Reading a nanobody interface on a DUF2283 protein, mutation by mutation

The target is a DUF2283 domain-containing protein from an unclassified member of the Desulfobacteraceae. The site is a set of strands bearing hydrophobic and aromatic side chains, bordered by loops rich in charged residues.

Target sequence: MNNHPVYSHDRKGDILYISFSPGEKEKTAVKLTYDILLRFNRAEKRAIGITILNYSDMIKITERRQQNYYIPLDGLDDLEPDWQEDVIETLKRPPANYEVEFAVDNVMGPSVRFEHFDSFLIQEKTQRMAA

The binder, a 116-residue nanobody, starts as: EVQLQASGGGLVQAGGSLRLSCAASRSIDDFLRVGWYRQAPGKQRELVASIIDDDITHYPDSVKGRFAISRDNAENTVYLQMNSLKPEDTAVYYCNTITYDLEHFWGQGTQVTVSS

Predicted structure:
């Protein structure tokens, strides 16, 4: 029972995959944003994985932020209200909440901040420099 | 190990259509995500379509409404339907996948050339 996500970076595709349950096949997926996708077990409100497209752009935003940058979840507007509630609850529970912090911002509305992006990116840069 | 083979490219006039195929050496039921990318001479490889499972799709604005990705599990193949083709769509097209175990695989490309 590892509470830490597993990361997989496709550099050619500029995609970061975050898995909370590697190998688990789950068909339920929603767009949190145009570039961020959540896979989850809706009945259990349990996140399975997060896919981040255009990852390099996301990292540029993160590197410029001052630790509290939140990404508005524009994709929720496309969901029926009961689906919105289930997605939000999923993001607020383990295992997702080990990676994301959900908040409702007065200006942007429902939003998330990713807790460990910088740690993964720093590790990648260190490995390249050492080689 | 997964081997992917992109095919279906060719020469087509502007306004025409092509359908690309990405055939896999094992069941595509193991694939979390399949993506189609293209690379024109002197340019970076760019995403043109992706599909997660059977129904969550993503397209950049440059091809939205003209390209459609689909999966056919019975044929063990992923398709990219390209309509209303333009000369700027000329590129080598590649498919890639990630499995549910987070293994990444890329196929060899197929050339698409759109003449005016």
């Amino acid at each position: 029972m590892n509470n830490h996500p597993v990361y997989s970076h496709d550099r050619k595709g500029d995609i970061l995959y975050i898995s909370f349950s590697p190998g688990e096949k789950e068909k339920t997926a929603v767009k949190l944003t145009y570039d961020i996708l959540l896979r989850f077990n809706r009945a259990e409100k349990r996140a399975i994985g997060i896919t981040i497209l255009n990852y390099s752009d996301m990292i540029k935003i993160t590197e410029r932020r001052q630790q509290n940058y939140y990404i508005p979840l524009d994709g929720l507007d496309d969901l029926e209200p009961d689906w919105q509630e289930d997605v939000i609850e999923t993001l607020k529970r383990p295992p997702a909440n080990y990676e994301v912090e959900f908040a409702v911002d007065n200006v942007m509305g429902p939003s998330v901040r990713f807790e460990h992006f910088d740690s993964f990116l720093i590790q990648e840069k260190t490995q390249r420099m050492a080689a | 190990e997964v081997q992917l083979q992109a095919s279906g490219g060719g020469l087509v006039q502007a306004g025409g259509s092509l359908r690309l195929s990405c055939a896999a050496s094992r069941s595509i039921d193991d694939f979390l995500r399949v993506g189609w990318y293209r690379q024109a001479p002197g340019k970076q490889r760019e995403l043109v379509a992706s599909i997660i499972d059977d129904d969550i799709t993503h397209y950049p604005d440059s091809v939205k409404g003209r390209f459609a990705i689909s999966r056919d599990n019975a044929e063990n193949t992923v398709y990219l339907q390209m309509n209303s083709l333009k000369p700027e769509d000329t590129a080598v097209y590649y498919c890639n996948t990630i499995t549910y175990d987070l293994e990444h695989f890329w196929g060899q490309g197929t050339q698409v050339t759109v003449s005016s």

All structures and outcomes here are model predictions, not experimental results. Residues are numbered sequentially along each chain, not by an antibody scheme. Each trial mutates the best design so far, called the template.

Q: How does I98L+D101E, in the binder's CDR3, affect the favourability of binding?

A: It is predicted to go up, and the variant becomes the template. Binder L98 rests against target Y17, as the isoleucine did. Binder D101 only grazes target P22 and G23, whereas the longer glutamate packs against G23. Elsewhere the binder gains contacts with target E24 and K27 and gives up some packing on Y17 and G13. A closer fit along the loop may explain the gain, but neither mutation can be credited alone.

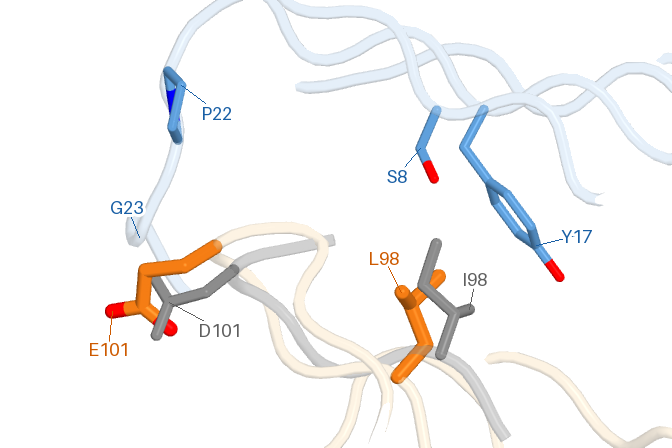
I98L+D101E, with old side chains in gray, new ones in orange, and target S8, Y17, P22 and G23 in blue. The close-ups each come from a single predicted structure, whose polar contacts are dashed; some don't hold up in repeat predictions, and the text doesn't count them.

Q: How does L32F+Y100H stack up against the template?

A: Far behind it in predicted binding. In the template, CDR1 residue L32 touches target R39, while CDR3 residue Y100 lies across target G23, E24, K25 and R39 and hydrogen bonds to G23 and K27. The variant has no reliable pose. Histidine may be too small to replace that tyrosine, though the phenylalanine could also be responsible.

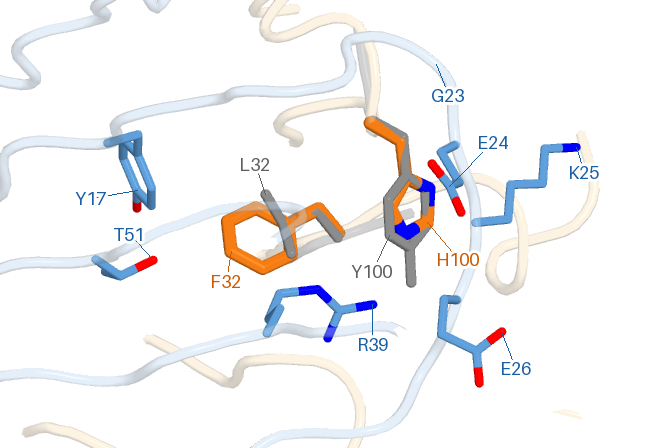
L32F+Y100H with target Y17, R39, T51 and the stretch from G23 to E26.

Q: Does I56F, in CDR2, loosen the binder's hold?

A: No, the modelled hold becomes firmer, and F56 is carried forward. The isoleucine touches target L37, and the phenylalanine extends that contact to A29 and K31. A broad ring plausibly covers more of these strands, outweighing a lost backbone hydrogen bond between binder D29 and target K27.

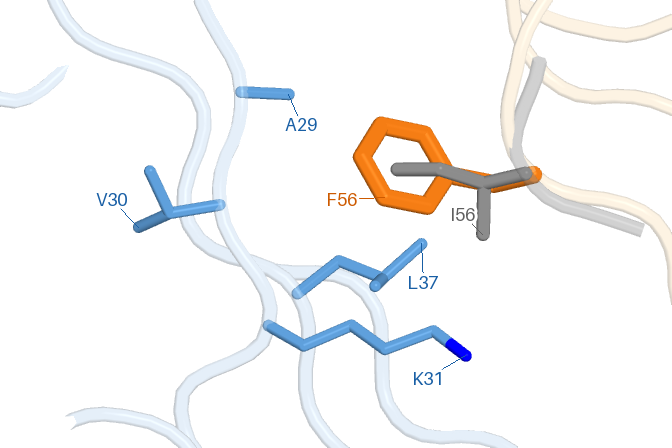
I56F beside target A29, V30, K31 and L37.

Q: What does I52Y+F56V do to the favourability of binding?

A: It falls sharply in the prediction, so the template stays. Binder I52 and F56 both lean on target L37, and the variant cannot be placed with confidence. Tyrosine may crowd this patch, or valine may cover too little of it.

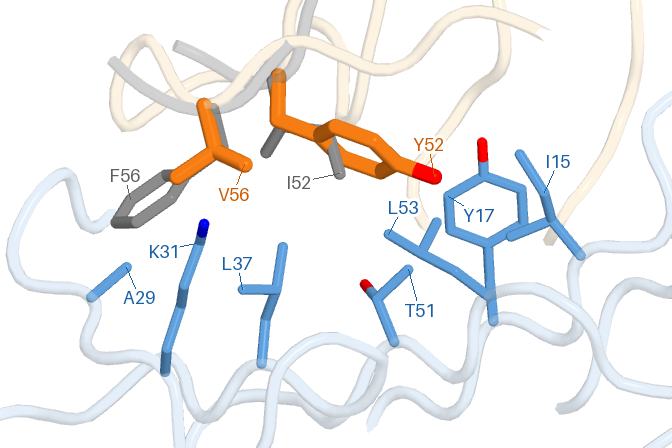
I52Y+F56V laid onto the earlier design's pose, with target residues including A29, K31, L37 and L53.

Q: Where does L98F+E101M stand against the template?

A: Far behind, by prediction. Binder L98 and E101 sit against target Y17 and G23 respectively, but no dependable pose emerges for their replacements. A rigid ring might not fit beside Y17, and methionine removes a charge near a polar loop. The contacts cannot tell us which matters.

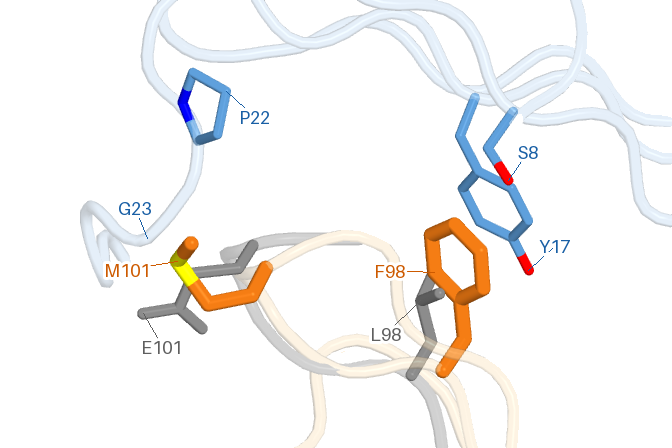
L98F+E101M with target S8, Y17, P22 and G23.

Q: Does I52P+L98P weaken the hold on the target?

A: Yes, the expected hold is greatly reduced. The mutations replace side chains that meet target L37 and Y17, and the resulting pose is uncertain. Proline restricts the backbone and lacks an amide hydrogen, so it could distort either CDR2 or CDR3.

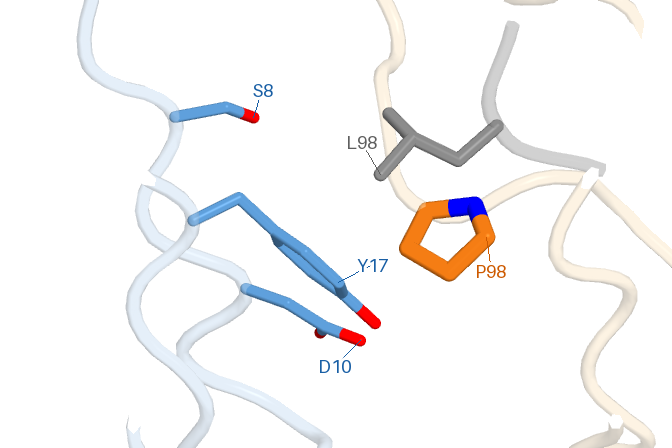
L98P laid onto the earlier design's pose, near target S8, D10 and Y17.

Q: How does binding respond to I52T+F56Y?

A: It is computed to become much less favourable, and the pair is dropped. Both mutations add a hydroxyl where the template presses nonpolar side chains onto target L37. Burying hydroxyls without partners is costly, but with no trustworthy pose this remains an inference.

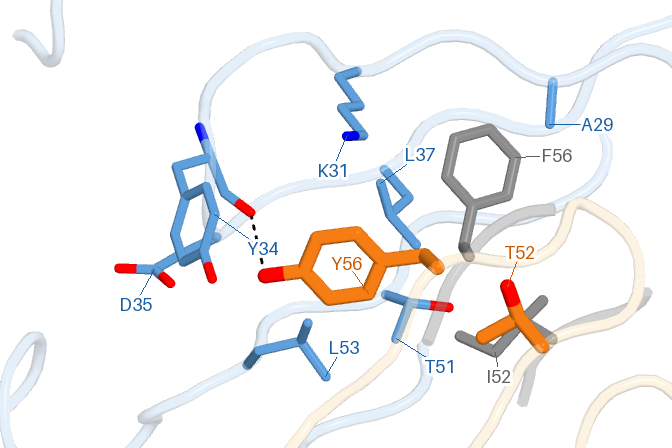
I52T+F56Y with target residues including A29, K31, L37 and T51.

Q: How does the binder mutation D53L, in CDR2, compare with the template?

A: It is predicted to be far ahead, and it becomes the new template. The aspartate merely brushes target E26, K27 and A29, while the leucine packs against K27 and R39. Lysine and arginine have long hydrocarbon stems beneath their charged tips, which may suit leucine better than an acid that makes no salt bridge and sits near target E26.

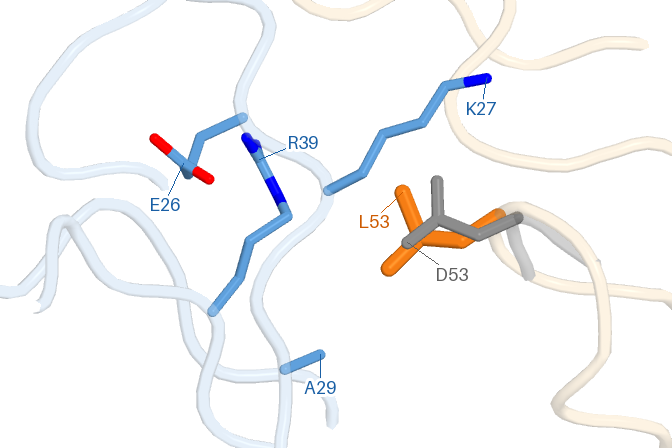
D53L among target E26, K27, A29 and R39.

Q: Does L32W+R33A, in CDR1, reduce the binder's grip?

A: No, the predicted grip tightens, and both mutations are kept. Where binder L32 touches target R39, W32 spreads over Y17, S19, R39 and G49 and hydrogen bonds to T51. Binder R33 gives up a salt bridge to target D10 and a hydrogen bond to Y17, leaving alanine tucked against Y17. Among other adjustments, binder L47 gains a backbone hydrogen bond with target K12, and binder L53 leaves target K27. Tryptophan offers both a wide face and a hydrogen bond donor, and alanine may make room for it, but their effects are not separated.

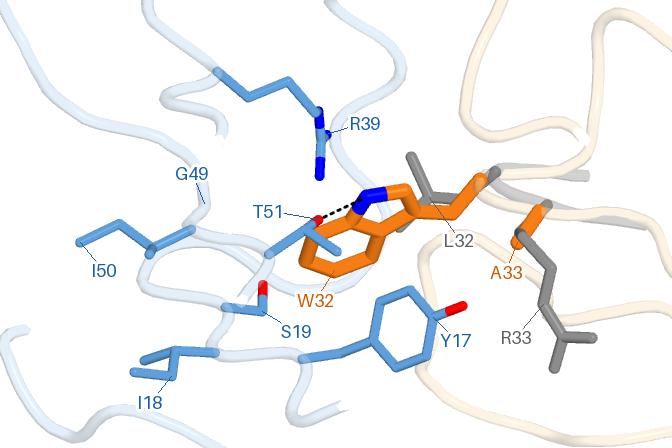
L32W+R33A with target residues including Y17, S19, R39, G49 and T51.

Q: How is the favourability of binding affected by I52P alone?

A: It goes down in the model, so I52 stays. The isoleucine now contacts target L37, T51 and L53. Proline keeps L37 and L53 and adds a backbone hydrogen bond to target R39, but loses T51. Binder F56 also parts from target A29, and binder H104 loses its hydrogen bond to target S8. New contacts from binder W32 and L53 apparently do not compensate.

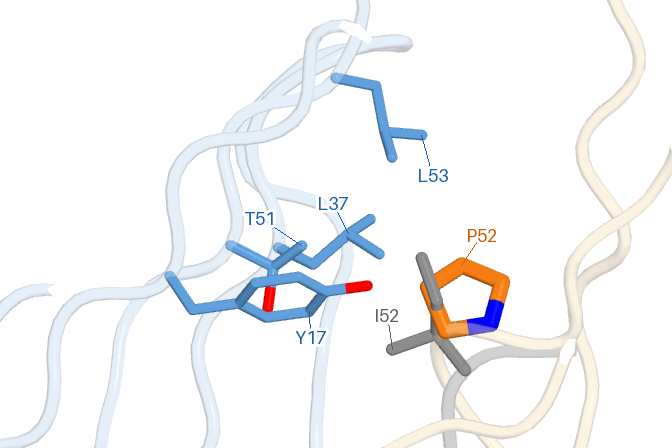
I52P near target Y17, L37, T51 and L53.

Q: How does S50N+L102K measure up to the template?

A: Its predicted binding lags far behind. Binder S50, in CDR2, has no stable contact, and asparagine only skims target I15. In CDR3, L102 covers target V6, S8 and S19, whereas lysine lies against Y17. The pose shifts, and despite some new contacts, binder D29 and D30 lose their salt bridges to target K27 and K25. Putting a charge in place of a well-packed leucine is a plausible cause, though S50N may contribute.

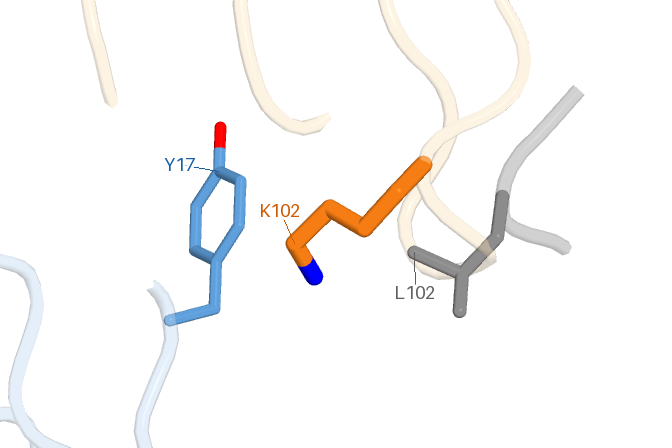
L102K beside target Y17, with the old binder laid onto the new pose.

Q: Does H58V, in CDR2, lessen the hold?

A: No, the computed hold is about the same, and the template keeps H58. Histidine touches target I15 and L53, while valine retains only L53. Binder I52 also loses contact with target T51 and L53. The ring seems dispensable, though the contacts do not explain why these losses cost so little.

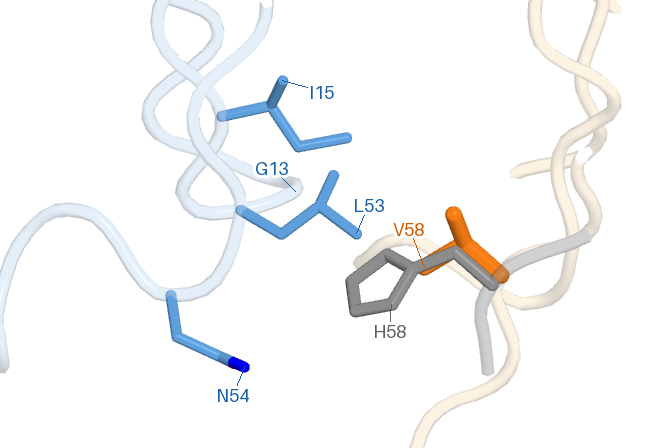
H58V with target G13, I15, L53 and N54.

Q: What happens to the favourability of binding with D29Q, in CDR1?

A: It is essentially unaffected in the prediction, and D29 remains. The aspartate packs against target K27 and forms a salt bridge with it. The variant makes a backbone hydrogen bond there instead, and binder Y100 picks up contact with the same lysine. Surface salt bridges compete with water, which may make this an even trade.

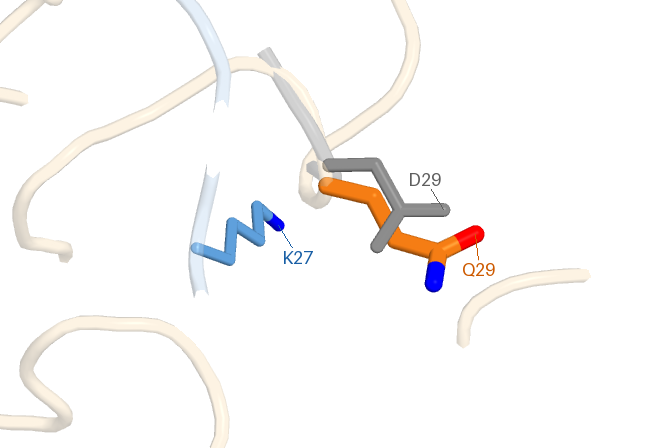
D29Q next to target K27.

Q: How does E101D fare against the template?

A: Roughly level in modelled binding, so E101 stays. Glutamate packs against target G23, and the shorter aspartate hydrogen bonds to its backbone. This reversal hints that I98L mattered more in the first trial, although the interface has changed since then.

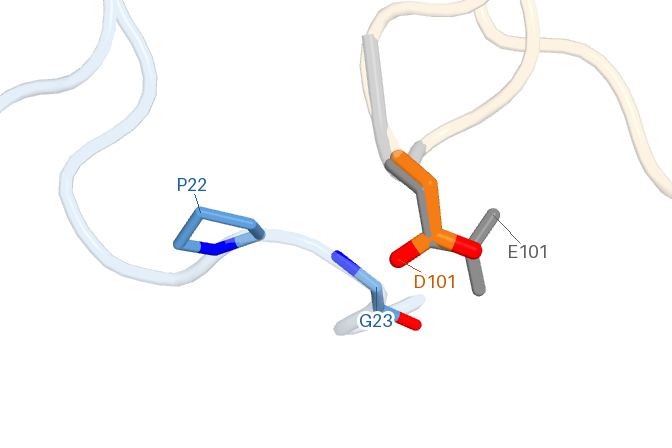
E101D beside target P22 and G23.

Q: Does I52S+H58Y reduce how well the binder holds on?

A: Yes, the predicted hold drops steeply. Binder I52 meets target L37, T51 and L53, but serine makes no lasting contact. Binder Y58 keeps target L53 and loses I15. Binder L53 also trades target R39 for K27, and binder D54 loses its salt bridge to K27. Since H58V loses I15 at little cost, the small polar serine is the likelier cause, though a bulky tyrosine may bring problems of its own.

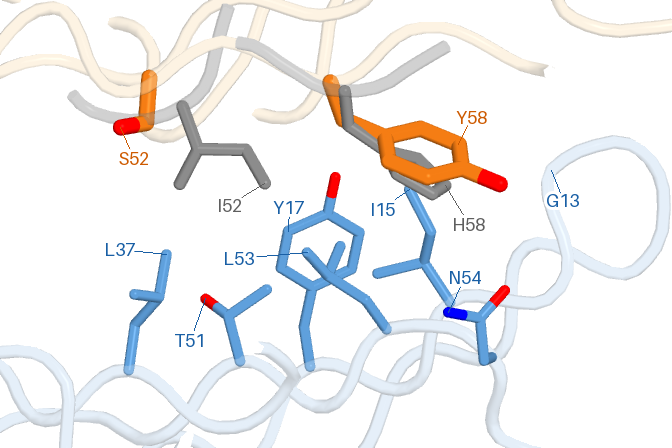
I52S+H58Y with target residues including I15, L37, T51 and L53.

The best design overall carries L32W+R33A+D53L+I56F+I98L+D101E. It is predicted to bind far better than the starting nanobody, and its interface is modelled with confidence.

Final sequence: EVQLQASGGGLVQAGGSLRLSCAASRSIDDFWAVGWYRQAPGKQRELVASIILDDFTHYPDSVKGRFAISRDNAENTVYLQMNSLKPEDTAVYYCNTLTYELEHFWGQGTQVTVSS

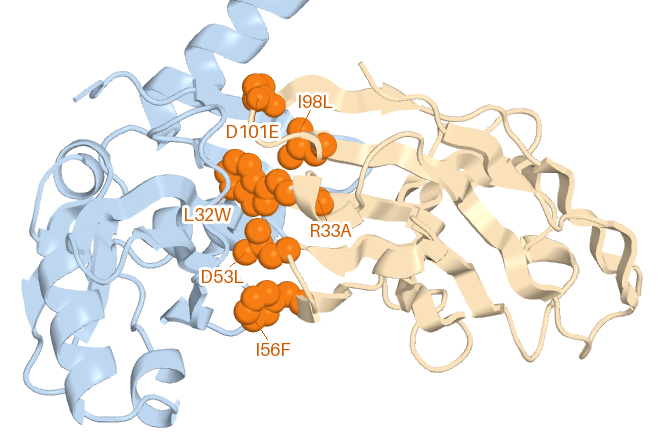
The whole final complex, with the target in pale blue, the binder in pale orange, and side chains that differ from the start as orange spheres.

For this target, the predictions favour broad hydrophobic coverage of the strands. In CDR1, that means binder W32 paired with a small A33 over target Y17 and its neighbours. In CDR2, it means isoleucine at 52 against target L37, T51 and L53, leucine rather than aspartate at 53 against target R39, and phenylalanine at 56 across target A29, K31 and L37. In CDR3, the favoured design has L98 on target Y17, L102 on target V6, S8 and S19, and Y100 along the target's G23 loop.

Around the edge, binder D29, D30 and D54 pair with target lysines, and there is some freedom: glutamine at binder position 29, valine at 58 and either acid at 101 leave predicted binding about level. The predictions disfavour proline at binder position 52, and every variant that replaces I52 falls behind. With less certainty, because these mutations come in pairs, they also argue against hydroxyl-bearing side chains at 52, valine or tyrosine at 56, proline or phenylalanine at 98, histidine at 100 and lysine at 102.